Binding a helical minibinder to ribosomal protein uL23

A protein surface that mixes nonpolar side chains with charges and exposed backbone poses a double problem: a partner must cover the greasy parts closely while compensating any polar group it takes out of water. The surface here belongs to large ribosomal subunit protein uL23 from Leptospirillum, and the partner is a 64-residue minibinder with two helices. All structures and binding outcomes are computed predictions, not measurements.

Target sequence: MELIDVLIRPIQSEKADIVREKNSTYEFHVRKDANKIEIKKAIENIFQVKVKNVTTVIRKGKSKRLGRFEGHTPDRKRAYVTLASGHKLNIFEGA

Starting binder: PPSKVERTFDRIMRAARRILRDALRELRRRGRKGGALTEADIVEAYAKIAKRIQEIIDEAIANS

In silico complex, binder last:
């Protein structure tokens, strides 16, 4: 699996912003089949930072109805990535 | 509408995927054989990716 395919999108919310500023912890939607080691490597290689810790959670998919059809969204994995002291993801600084 | 952070992330990931694709194409041209990346190719590709990512972030900060 390519490291660039591990991260799907950043998550932003008021709570995520507080955790980011207080604890250097960043929240991402990641591929469900990505493990903590792959997530760590992806962040470190893409953003050139040192990762201290990764925690993951599976978020259950939802049923969706599109007219006469019913489908399901896939389960989603969310990652909480804590950087080593002195490191930041500068992408959030430009927001 | 997507946030500036989300838009910048999308730019970064599109650029990274293009750089990796170009690295695979370059490997094919050099080797004229199967297209697995060598370790040196991978290191070079991610160095280019890191450089481009920093440029994208710098542009986003300058425009904020």
């Amino acid at each position: 699996m390519e490291l660039i395919d591990v991260l799907i999108r950043p998550i932003q919310s008021e709570k995520a912003d507080i955790v980011r500023e207080k604890n250097s912890t960043y929240e991402f939607h990641v591929r469900k089949d990505a493990n903590k080691i792959e997530i760590k490597k992806a962040i470190e290689n893409i953003f050139q930072v040192k990762v201290k810790n990764v925690t993951t959670v599976i978020r259950k998919g939802k049923s969706k109805r599109l007219g006469r059809f019913e489908g399901h969204t896939p389960d989603r994995k969310r990652a909480y990535v804590t950087l080593a002291s002195g490191h930041k993801l500068n992408i959030f600084e430009g927001a | 509408p997507p946030s500036k952070v989300e838009r910048t992330f999308d730019r970064i990931m599109r650029a990274a995927r293009r750089i990796l694709r170009d690295a695979l194409r370059e490997l094919r041209r050099r080797g004229r054989k199967g297209g697995a990346l060598t370790e040196a190719d991978i290191v070079e590709a991610y160095a280019k990716i890191a450089k481009r990512i920093q440029e994208i972030i710098d542009e986003a900060i300058a425009n904020s």

The binder's first helix runs from target residues Q12 and I91 toward I4, while its second lies against L3, I46 and N90. Each design is compared with the template, the best binder so far, and a mutation is kept only if it improves predicted binding.

The first design makes K4H in the binder's first helix, where lysine only grazes target G94. This variant is predicted to bind about as well as the template. Histidine also just brushes G94, so the exchange seems to offer nothing new.

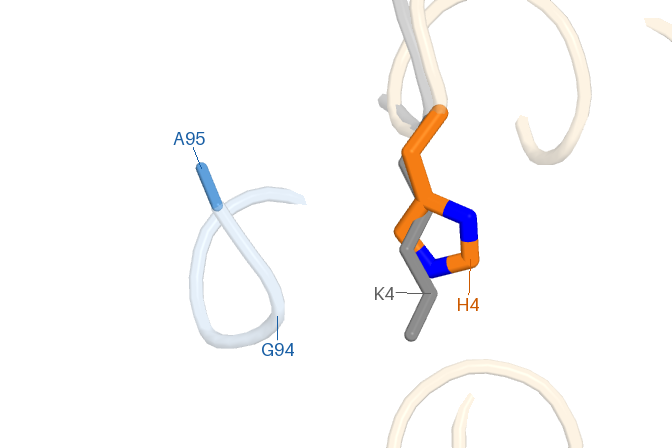
K4H near target G94 and A95, with the old side chain gray, the new one orange and target residues blue. Here and below, any dashes link polar atoms that lie close in one sampled model; the discussion ignores those that don't recur across predictions.

L24R replaces a first-helix leucine that has no lasting contact with the target. This binder is modelled to bind more strongly and becomes the template. Arginine forms a salt bridge with target E2, and pairing with that acid probably explains the gain.

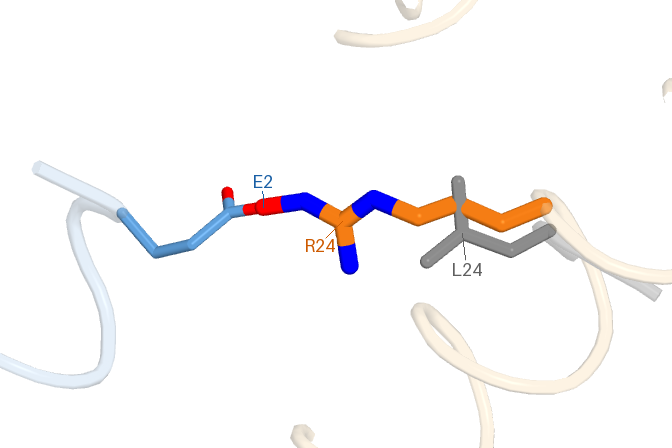
L24R with target E2.

V5F enlarges a first-helix valine nestled among target P10, Q12, I91, F92 and A95. Predicted engagement is sharply reduced. Phenylalanine loses Q12 and A95, which suggests that the ring cannot settle into a space suited to valine.

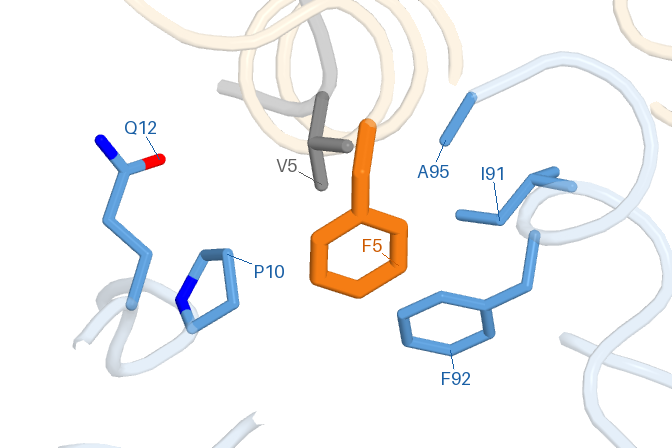
V5F among target P10, Q12, I91, F92 and A95.

In the second helix, A50H alters an alanine resting against target Q48. With this mutation, the binder is expected to bind less tightly. Histidine hydrogen bonds to Q48 and the backbone of target N45, but these bonds may not repay the cost of accommodating a larger group.

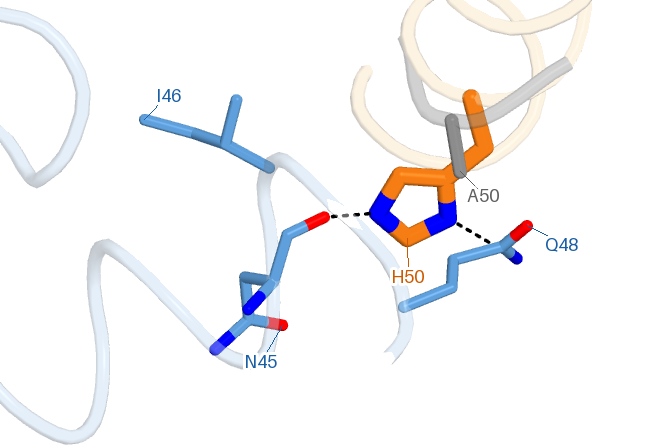
A50H with target N45, I46 and Q48.

R17H changes a first-helix arginine that lies against target I4 and forms a salt bridge with D5. The variant is predicted to bind about equally well. Histidine keeps the I4 contact and hydrogen bonds to D5, apparently an adequate substitute for the ion pair.

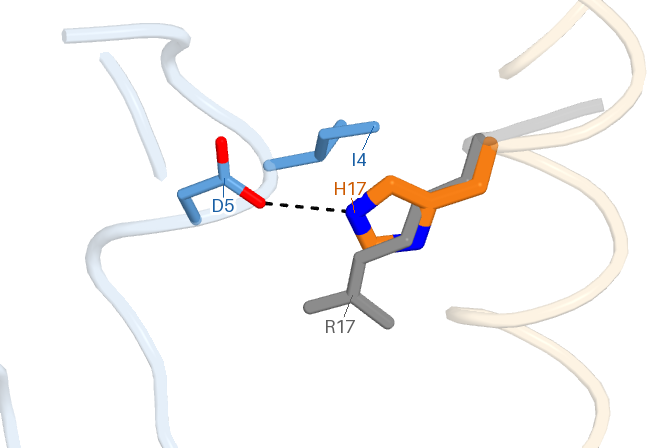
R17H with target I4 and D5.

K4R returns to the binder lysine that skims target G94. This design is computed to bind more strongly and becomes the template. Arginine hydrogen bonds to the backbone of target I91 and E93, probably because its broad guanidinium group can span carbonyl oxygens that lysine and histidine do not engage.

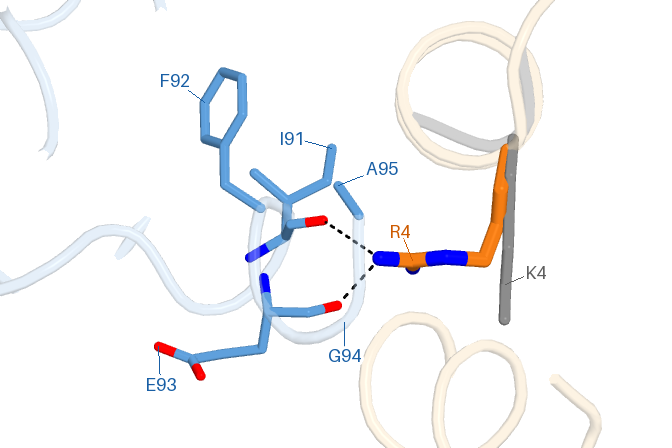
K4R beside target residues I91 through A95.

I57K puts a charge in place of a second-helix isoleucine that packs against target N90 and I91. Modelled engagement falls steeply. Lysine scarcely reaches N90, and binder R4 loses its bond to the I91 backbone. Removing the nonpolar support appears to loosen neighbouring contacts too.

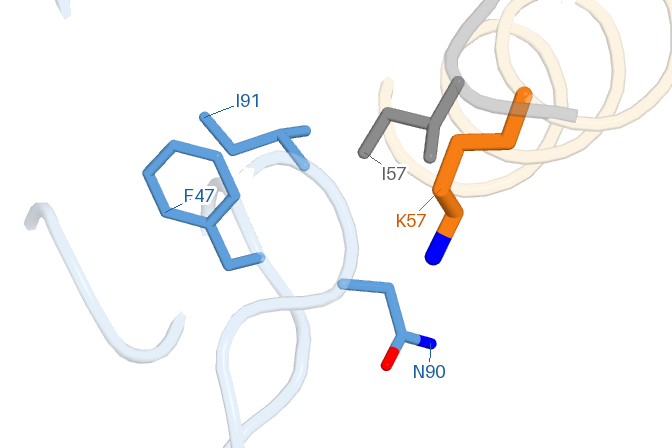
I57K with target F47, N90 and I91.

A16K lengthens a first-helix alanine that touches target I4. The binder is now expected to bind far less tightly. Lysine reaches target I4 and I46, but the salt bridge from binder R17 to D5 disappears, as do bonds to the target backbone at L3 and I91. The long chain may wedge the partners out of alignment.

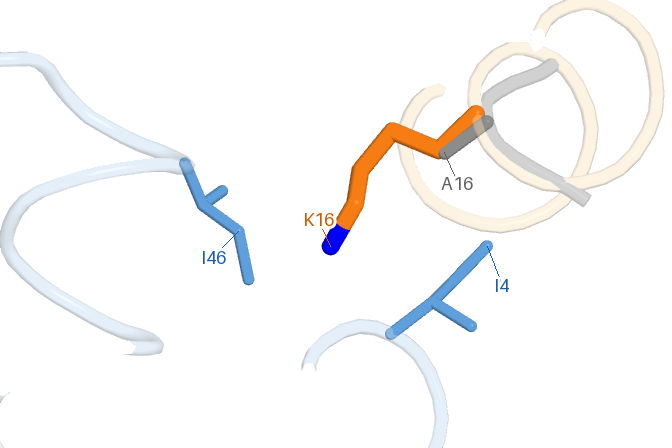
A16K with target I4 and I46.

In the binder's opening loop, S3T replaces a serine that hydrogen bonds to target Q12. The variant is predicted to bind much as the template does. Threonine makes the same bond, so its extra methyl group seems immaterial.

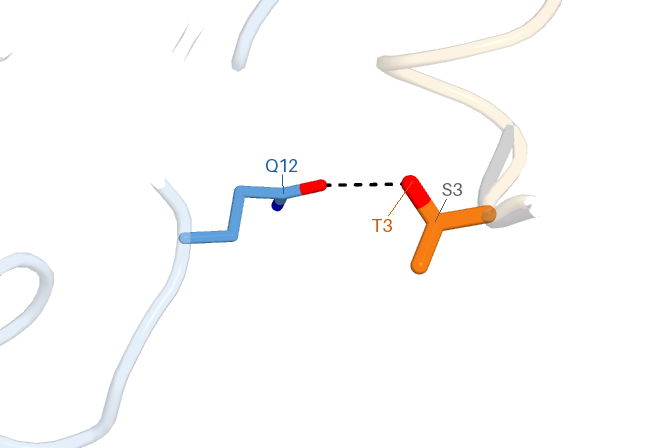
S3T with target Q12.

F9E substitutes an acid for the first-helix phenylalanine, whose contacts include target L7, I8, R9, P10, F47 and I91. This binder is computed to bind far more weakly. No reliable bound arrangement emerges, so its contacts cannot be described. Losing the ring and pressing a charge against largely nonpolar surface are both plausible costs.

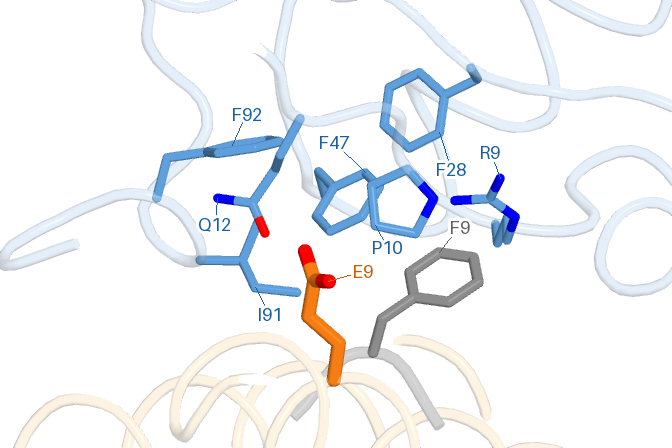
F9E laid onto the template's pose, with target R9, P10, Q12, F28, F47, I91 and F92.

M13V shortens a first-helix methionine that, in the current template, leans on target I46. Predicted engagement is comparable. Valine touches target I4 instead, while binder R17, L20 and Y46 stop packing there, suggesting that this region tolerates some rearrangement.

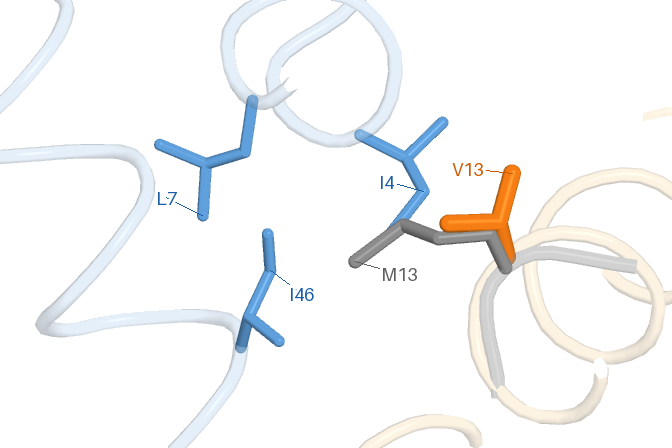
M13V with target I4, L7 and I46.

R4T removes the binder arginine bonded to the backbone of target I91 and E93. With threonine, the binder is expected to hold less tightly. The new residue makes no persistent contact, supporting the inference that this position needs arginine's reach and hydrogen bond donors.

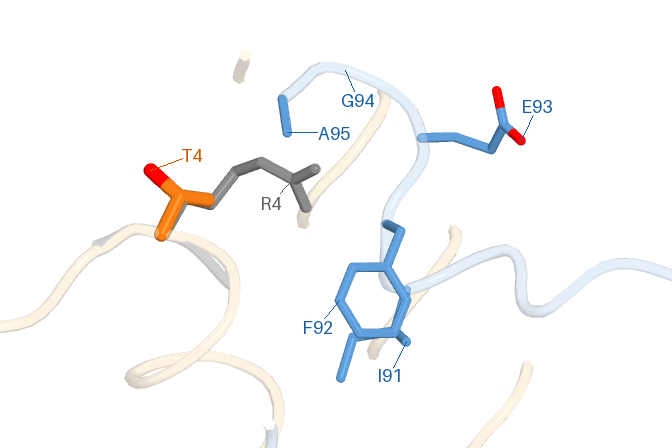
R4T beside target residues I91 through A95.

A16G deletes the binder methyl group that meets target I4. This variant is predicted to bind better and becomes the template. Glycine hardly touches I4, but binder I12, M13 and Y46 gain contacts with target F47, I4 and N45, respectively, while binder I53 leaves I46. Taken with the lysine result, this suggests that less bulk here lets neighbouring residues settle closer.

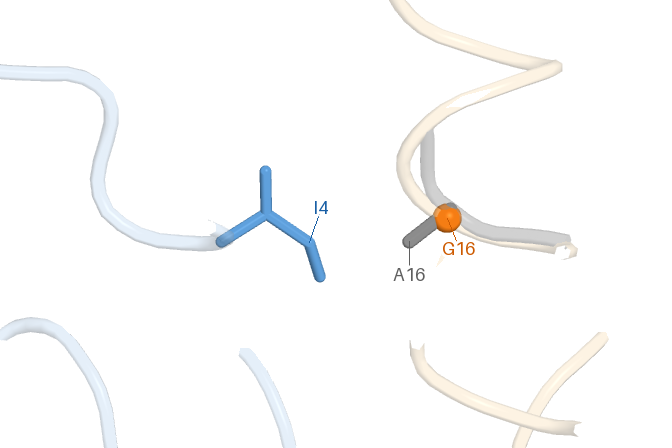
A16G with target I4.

A50L places a larger nonpolar side chain where the binder's alanine meets target Q48. Computed engagement is greatly reduced. Leucine touches target I46 as well as Q48, but binder I12 and I57 both lose target F47. Since polar histidine also fares poorly here, size is the likely difficulty.

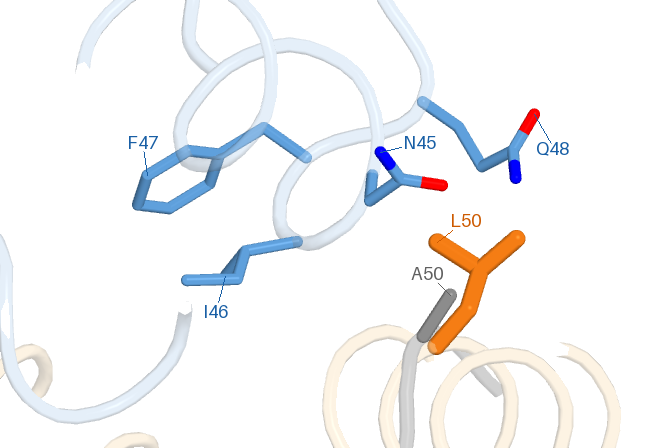
A50L with target N45, I46, F47 and Q48.

R17Y exchanges the binder arginine that contacts target I4 and pairs with D5 for tyrosine. The binder is expected to bind less tightly. Tyrosine touches both residues and hydrogen bonds to D5, yet binder I12 and I57 lose target F47, and M13 loses I46. Histidine gives up the salt bridge without evident penalty, so the larger rigid ring is a likelier cause than lost charge.

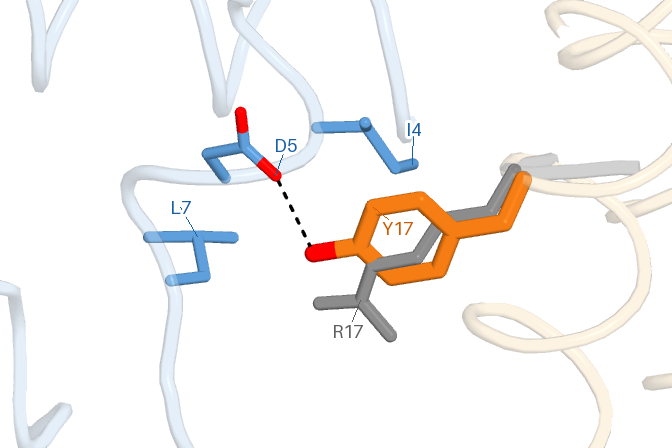
R17Y with target I4, D5 and L7.

I42H changes a second-helix isoleucine with no stable target contact. The variant is predicted to bind better and becomes the template. Histidine hydrogen bonds to target E2, and binder Y46 now does so too. Together with R24, they probably give this carboxylate a more complete set of polar partners.

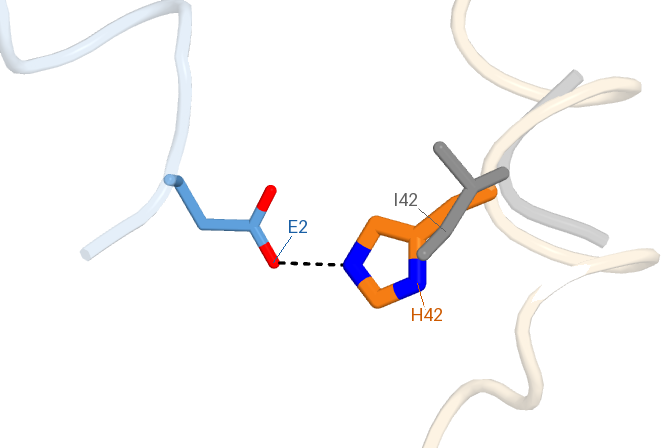
I42H with target E2.

The best design therefore carries K4R, A16G, L24R and I42H. It is predicted to bind far better than the starting binder, with a confidently modelled interface.

Final binder: PPSRVERTFDRIMRAGRRILRDARRELRRRGRKGGALTEADHVEAYAKIAKRIQEIIDEAIANS

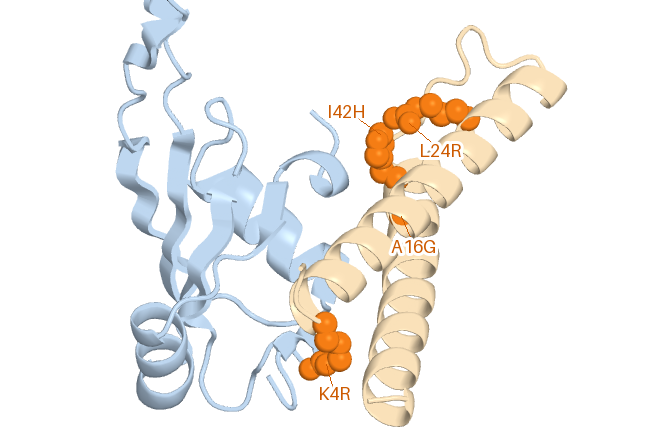
The final complex, with the target pale blue, the binder pale orange and side chains that differ from the start as orange spheres.

Against this target, the predictions favor a closely fitted nonpolar core on the binder: compact V5 against target I91 and F92, aromatic F9 over L7 through P10, and aliphatic I57 beside F47, N90 and I91. Around that core they favor polar partners, with binder R4 reaching the target backbone near E93, and binder R24, H42 and Y46 gathered around target E2. There is latitude for serine or threonine at binder position 3, methionine or valine at 13, and arginine or histidine at 17.

The predictions also favor very small residues at two binder positions, glycine at 16 and alanine at 50. They disfavor bulk at either, large rings at 5 and 17, and an acid at 9 or a lysine at 57. An added contact appears to help most when it leaves the surrounding fit intact.